# A nanobody against the tryptophan loop of DsrC

A loop tryptophan, with a helical proline close by, marks this site on the bacterial sulfur relay protein DsrC. The structures and binding effects described here all come from computer predictions of the complex, and none has been measured.

Target sequence: MQIQSAIDLTTLDVDSEGYLTDATQWTPEIAREIARDAGIELTDKHVEVLQFLRERHFEGTPLTIRRVGKSGVVTIKEFYGLFPGGPLKVSSRIAGIPKPASCV

Starting nanobody: EVQLVESGGGLVQAGGSLRLSCAASGFTVTSGYMYWYRQAPGKQRVVVASITSGGATAYSNSVKGRFTISRDNAKNTVYLQMNSLKPEDTAVYYCARAYWSSGLPKTHWGQGTQVTVSS

Modelled complex:
Amino acid sequence: MQIQSAIDLTTLDVDSEGYLTDATQWTPEIAREIARDAGIELTDKHVEVLQFLRERHFEGTPLTIRRVGKSGVVTIKEFYGLFPGGPLKVSSRIAGIPKPASCV
Amino acid sequence: EVQLVESGGGLVQAGGSLRLSCAASGFTVTSGYMYWYRQAPGKQRVVVASITSGGATAYSNSVKGRFTISRDNAKNTVYLQMNSLKPEDTAVYYCARAYWSSGLPKTHWGQGTQVTVSS
């Protein structure tokens, strides 16, 4: 489903699943709008996870739930609590990075 | 009081280089994301480059390989090194800080510095 006006701050292109097509245009404001669309009010801990994900993405490091759980930012249990409904998919969408290849 | 002061803009011939500086006060440059935007005449303001709190960088496709964002935490300053400049890079360049406070996004803008690239 494409919801242009709900998560597009005028110039953003998202794919049919709501993932940004250009990660370089992402900002904290865009992150908040995507999170609201997913029913999430961001907290400082959410933001720490988003920062971890983006840093790993631009390094070229593959993302998995286990890597997030080993990060020192959150435990796996905390990660599921922060991003319900498939935490790696939901958090990657909010972080403005591509859909993960693996949900594990 | 928060301030972002850009400097280093000017007129340069195509193929030349400029280094923009963004001196920050009232916050530390590592406390959020630092961005360089540009706005060409008649165009929307767009992201050119960004640097995260942890130092990861990102660039728009139009500037990759030519521009480099960096920061000097001791001077609380962010830089944009602009090489191989093209007339298409002509714009007002803005430094911006984007961060969260209690989960709410906030943005501070500089006043901008003009870069003009002549052929």

Residues are numbered sequentially along each chain, not by an antibody scheme. In the starting model, the binder's Tyr33, Tyr35, Ala98 and Trp100 gather around target Trp26 and Pro28. The binder's framework Val47 makes a backbone hydrogen bond to target Gln25, and its second binding loop, CDR2, lies against target Glu55 and Phe58. Each variant is built from, and compared with, the best design so far.

## Around target Trp26 and Pro28

With Tyr35Asn + Pro105Gln, predicted affinity falls sharply. In the starting design, binder Tyr35 hydrogen-bonds to the backbone of target Trp26 and leans on Thr27, while binder Pro105 rests against target Pro28, Glu29 and Arg32. The variant has no reliable modelled pose, so its contacts cannot be read and neither swap can be blamed alone.

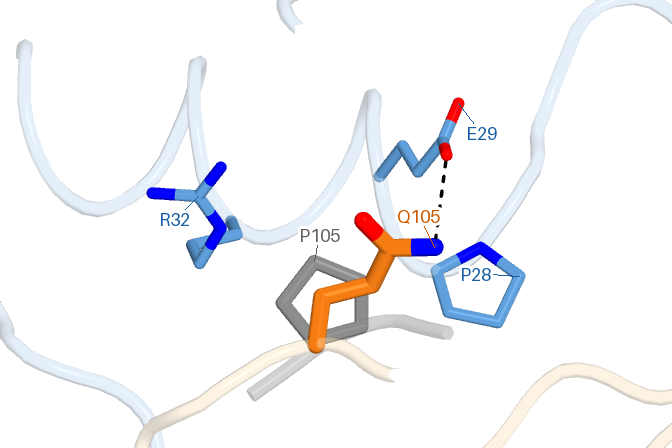
Pro105Gln, with the old side chain in gray, the new one in orange and target Pro28, Glu29 and Arg32 in blue. These views use one predicted model apiece and draw its polar contacts as dashes; the text counts only contacts that most of the models share.

Tyr35Thr + Pro105Glu also brings a large fall in predicted affinity, again without a dependable pose. Threonine, like asparagine, is probably too short to reach the backbone that tyrosine engages, and glutamate, like glutamine, replaces a compact ring with a flexible polar chain. The starting design is retained.

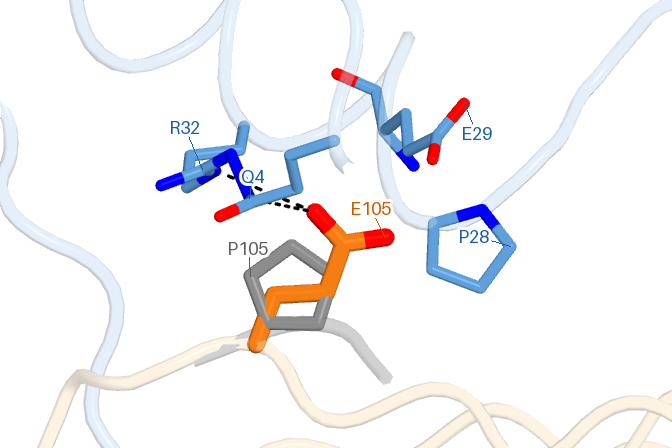
Pro105Glu beside target Gln4, Pro28, Glu29 and Arg32.

## The flanks of the interface

Lys106Phe, in CDR3, raises predicted affinity greatly and is carried forward. Neither side chain holds a steady contact with the target in this comparison, so direct contacts do not explain the gain. Elsewhere, binder Tyr33 trades target Gln51 for Pro28, binder Ala58 gains target Thr24, and binder Ala56 leaves target Glu55. The swap may act by changing how the nanobody sits.

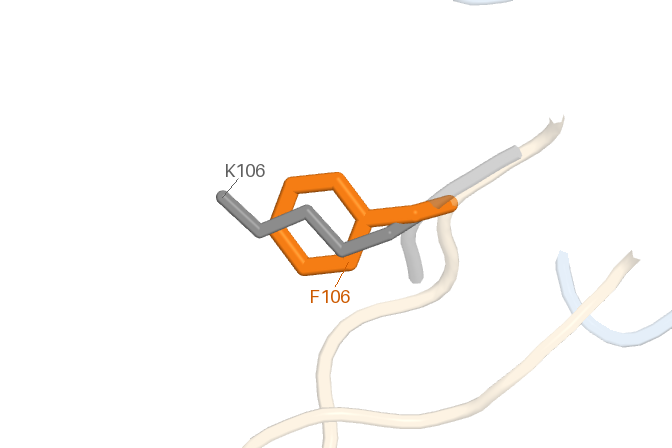
Lys106Phe, with no target residue near enough to be drawn.

Predicted affinity rises with Thr52Ser + Tyr59His, and both CDR2 swaps join the best design so far. Binder Thr52, bonded to target Glu55 at the start, has no steady partner by this stage, and neither does the serine replacing it. Binder residue 59 only grazes target Thr24 in either form. These contacts leave the improvement unexplained.

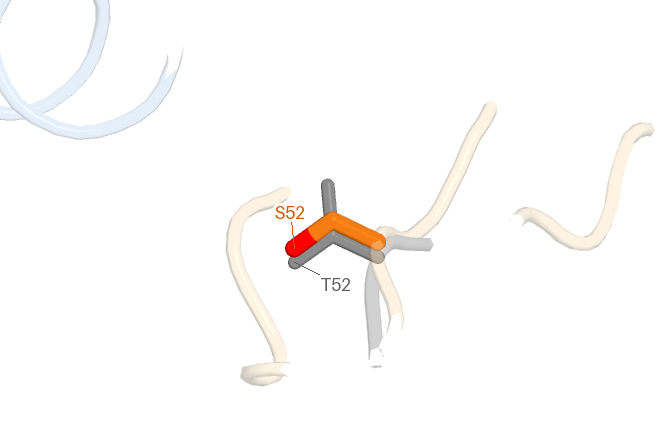
Thr52Ser, with no target residue within drawing distance.

## The aromatic center and its border

Tyr33Arg + Ala58Gly lowers predicted affinity steeply and leaves the pose uncertain. Before the swaps, binder Tyr33 lies against target Trp26 and Pro28, and binder Ala58 against target Thr24 and Phe58. Arginine brings a charge to a position that faces nonpolar rings, while glycine removes a methyl group and loosens the backbone. Either could be costly.

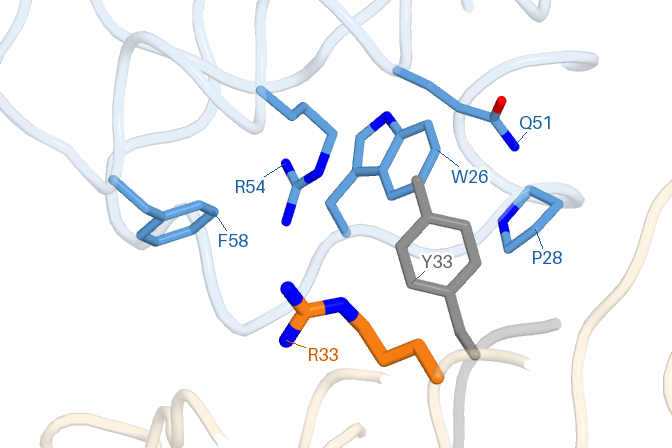
Tyr33Arg with target Trp26, Pro28, Gln51, Arg54 and Phe58.

Trp100Phe produces a rise in predicted affinity and is kept. The binder's tryptophan occupies a hydrophobic patch formed by target Trp26, Pro28, Ala31, Leu42 and Val47. Phenylalanine retains all of these but Leu42, and binder Ser53 gains a hydrogen bond to target Gln51. The smaller ring may fit more comfortably and let neighboring loops settle.

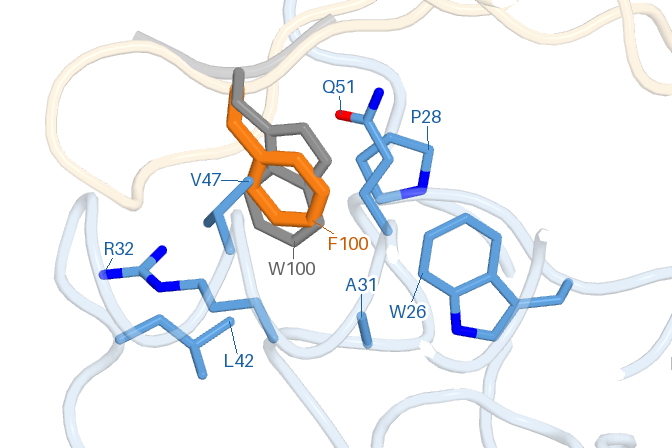
Trp100Phe among target Trp26, Pro28, Ala31, Leu42 and Val47.

Predicted affinity drops heavily with Tyr35Lys, for which no trustworthy pose emerges. Binder Tyr35 sets its ring against target Trp26 and Thr27 while hydrogen-bonding to the Trp26 backbone. Lysine can donate a hydrogen bond, but it has no flat ring and its charge is costly to bury. This single swap suggests that losing Tyr35 also contributes to the earlier paired falls.

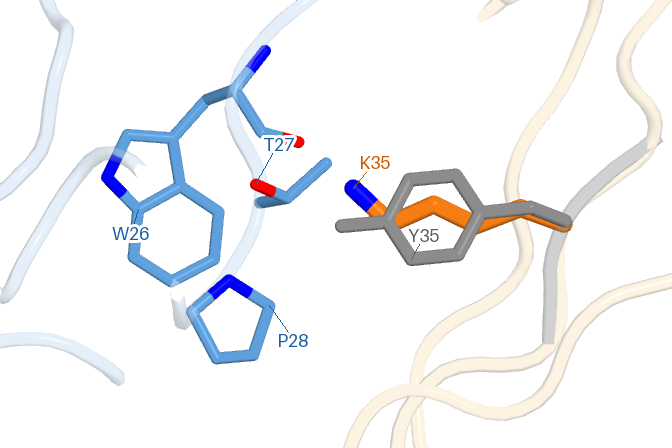
Tyr35Lys laid onto the earlier design's pose, with target Trp26, Thr27 and Pro28.

Gly103Glu causes a large fall in predicted affinity. Binder Gly103 skims target Leu42, Thr43, Asp44 and Val47, whereas glutamate finds no steady partner. Binder Tyr33 also loses target Pro28, and binder Ser53 loses its bond to target Gln51. There may be too little room for a side chain here, and repulsion from target Asp44 could add to the cost.

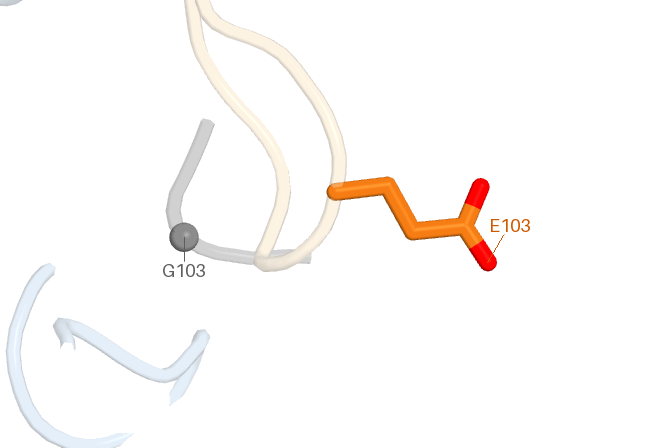
Gly103Glu, with the old binder laid onto the new pose and no target residue close enough to show.

## CDR2, CDR3 and the target helices

Ser52His leaves predicted affinity about where it is. In the best design so far, binder Ser52 now hydrogen-bonds to target Glu55. Histidine instead bonds to target Arg54 and lies against Arg54 and Phe58, while the backbone of binder Ala56 takes up target Glu55. The new contacts seem merely to offset the old, and serine stays.

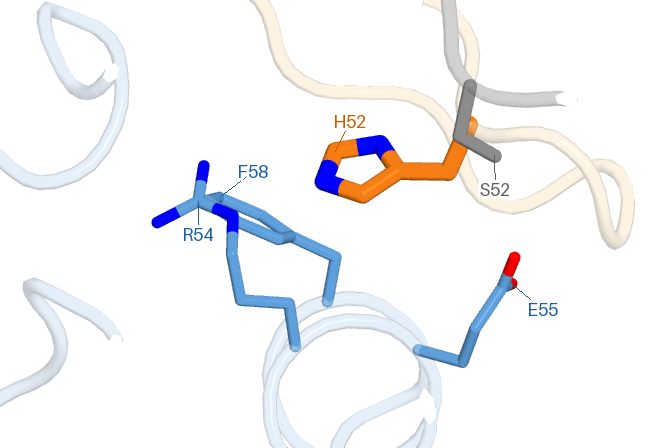
Ser52His next to target Arg54, Glu55 and Phe58.

With Tyr99Gln, predicted affinity falls. Both side chains only brush target Pro28, so the contacts offer no explanation. The tyrosine may help support the shape of CDR3.

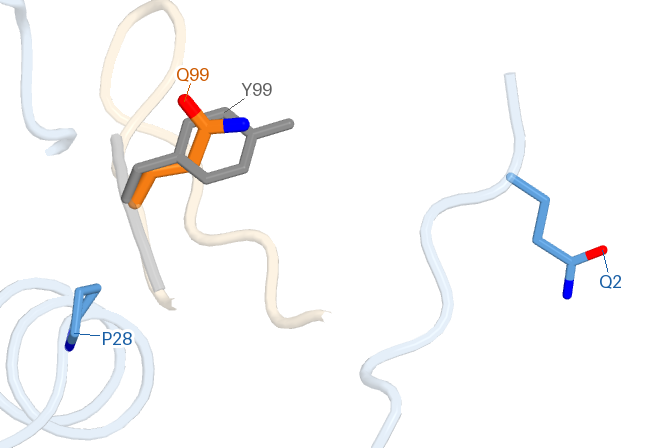
Tyr99Gln near target Gln2 and Pro28.

Tyr99Trp + Phe100Trp sends predicted affinity far down, even though contacts are added. Binder Trp99 reaches target Gln2, binder Trp100 regains target Leu42, the backbone of binder Gly103 bonds to target Asp44, and binder His108 meets target Met1. However, the bond from binder Ser53 to target Gln51 disappears. The earlier preference for phenylalanine at position 100 probably explains part of the fall, but the share due to Trp99 is not isolated.

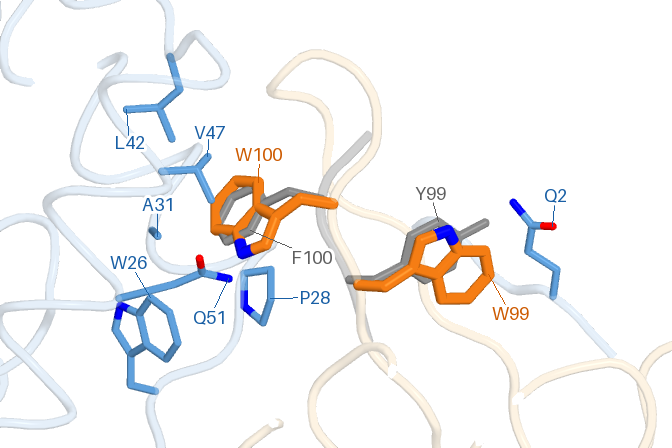
Tyr99Trp + Phe100Trp with target Gln2, Trp26, Pro28, Ala31, Leu42, Val47 and Gln51.

A steep fall in predicted affinity follows Phe100Val. Valine still touches target Pro28 and Val47 but no longer reaches Trp26 or Ala31. Binder Tyr33 and Ala58 also lose target Pro28 and Thr24, respectively. Hydrophobic character alone appears insufficient, since a short branched chain cannot span the patch as the ring does.

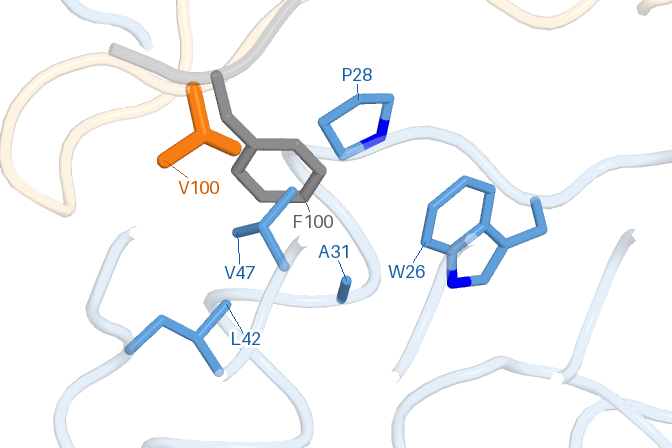
Phe100Val among target Trp26, Pro28, Ala31, Leu42 and Val47.

His59Tyr, which restores the starting residue, makes no appreciable difference to predicted affinity. Either ring makes only glancing contact with target Thr24, although the variant lacks the bond from binder Ser53 to target Gln51. Histidine is retained, but the tie hints that Thr52Ser matters more in their earlier joint gain.

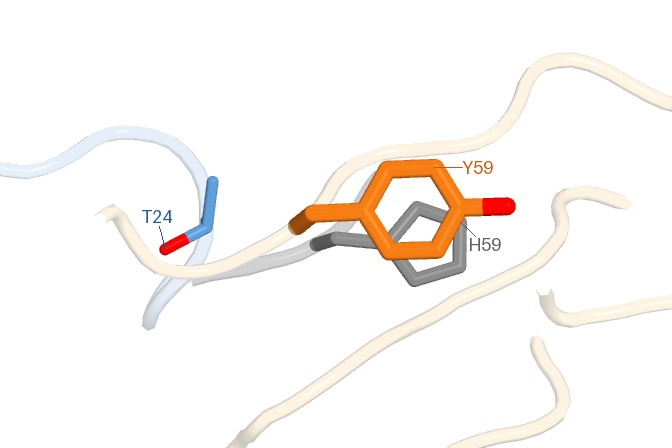
His59Tyr beside target Thr24.

## The CDR3 tip and the hydrophobic patch

Predicted affinity falls sharply with Gly103Ala + Phe106Leu. Binder Ala103 grazes target Arg32 instead of the region around Leu42. Binder Phe106, which by now rests on target Gln2, gives way to a leucine with no lasting contact. As with Gly103Glu, binder Tyr33 loses target Pro28 and binder Ser53 loses target Gln51. That resemblance points toward position 103, though either swap may contribute.

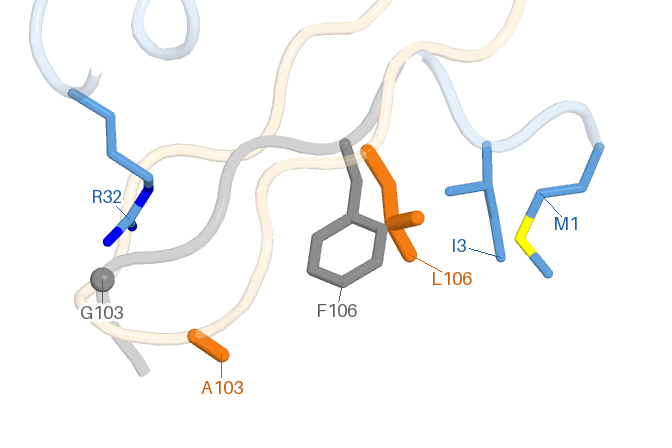
Gly103Ala + Phe106Leu, with the old binder laid onto the new pose, near target Met1, Ile3 and Arg32.

Phe106Tyr holds predicted affinity roughly level. Both rings lie against target Gln2, so this peripheral position seems to have room for a hydroxyl without profiting from it. Phenylalanine remains.

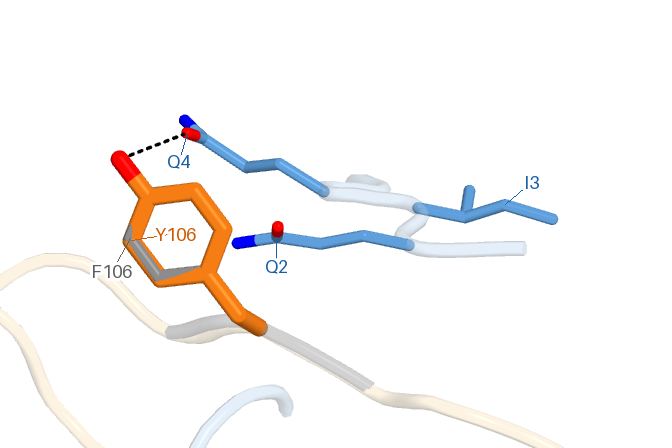
Phe106Tyr alongside target Gln2, Ile3 and Gln4.

Gly103Asn lowers predicted affinity by a wide margin. Where glycine only skims the surface, asparagine presses against target Leu42 and Thr43 and makes a backbone hydrogen bond to Asp44. Meanwhile, binder Phe100 loses target Trp26 and Ala31. Every variant that replaces Gly103 gives up some central contact, suggesting that the loop needs glycine's small size or backbone freedom.

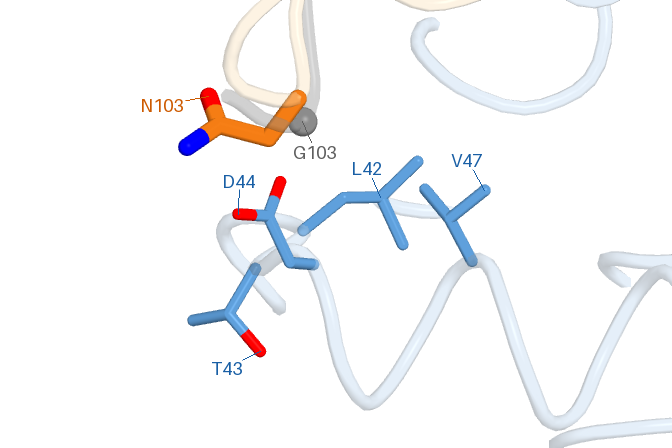
Gly103Asn against target Leu42, Thr43, Asp44 and Val47.

For Phe100Tyr, the fall in predicted affinity is large. Tyrosine keeps target Pro28 and Val47 but loses Trp26 and Ala31, and a new contact between binder Tyr35 and target Pro28 does not compensate. The hydroxyl tolerated at binder position 106 probably displaces the ring in these nonpolar surroundings.

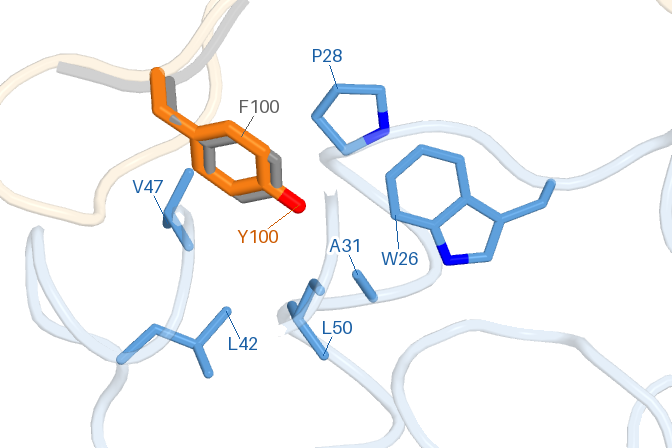
Phe100Tyr among target Trp26, Pro28, Ala31, Leu42, Val47 and Leu50.

Gly54Asn + Phe100Tyr also lowers predicted affinity, though less severely. Binder Tyr100 again loses target Trp26 and Ala31, while binder Asn54 hydrogen-bonds to target Glu55, which glycine scarcely reaches. Comparison with Phe100Tyr alone suggests that this bond recovers some of the loss, but Gly54Asn is untested alongside Phe100. Neither swap is kept.

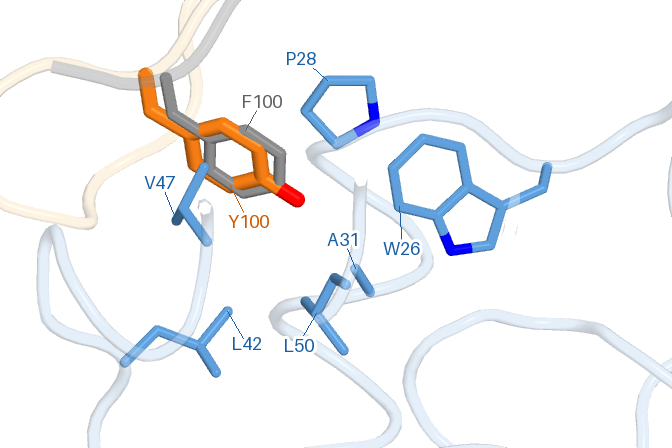
Phe100Tyr in the paired variant, with target Trp26, Pro28, Ala31, Leu42, Val47 and Leu50.

## The whole interface

The best design overall carries Thr52Ser + Tyr59His + Trp100Phe + Lys106Phe. Its predicted affinity is far above that of the start, and its interface is modelled with confidence.

Final nanobody: EVQLVESGGGLVQAGGSLRLSCAASGFTVTSGYMYWYRQAPGKQRVVVASISSGGATAHSNSVKGRFTISRDNAKNTVYLQMNSLKPEDTAVYYCARAYFSSGLPFTHWGQGTQVTVSS

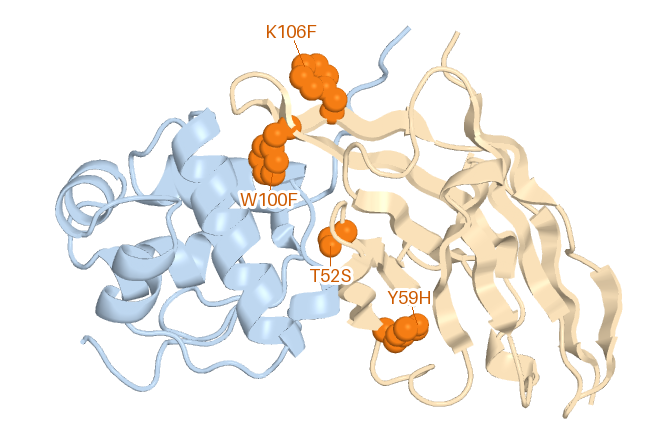
The final complex, with the target in pale blue, the binder in pale orange and the side chains that differ from the start as orange spheres.

The predictions favor a binder that surrounds target Trp26 and Pro28 with well-fitted aromatic rings. Binder position 35 calls for tyrosine, which combines ring contact with a hydrogen bond to the target backbone. Position 100 does best with phenylalanine, as valine appears too short, tryptophan somewhat bulky and tyrosine too polar. Binder Tyr33, Ala58 and Pro105 supply further close contact and are worth preserving, although they are changed only in paired swaps.

Around this center, the models prefer glycine at binder position 103, tyrosine at 99, and phenylalanine or tyrosine at 106. Binder Ser52 and Ser53 offer hydrogen bonds to target Glu55 and Gln51, and positions 52 and 59 allow some variation. The changes to avoid are charged or short replacements for the central rings, and added bulk that gains contacts at the edge while loosening those around target Trp26 and Pro28.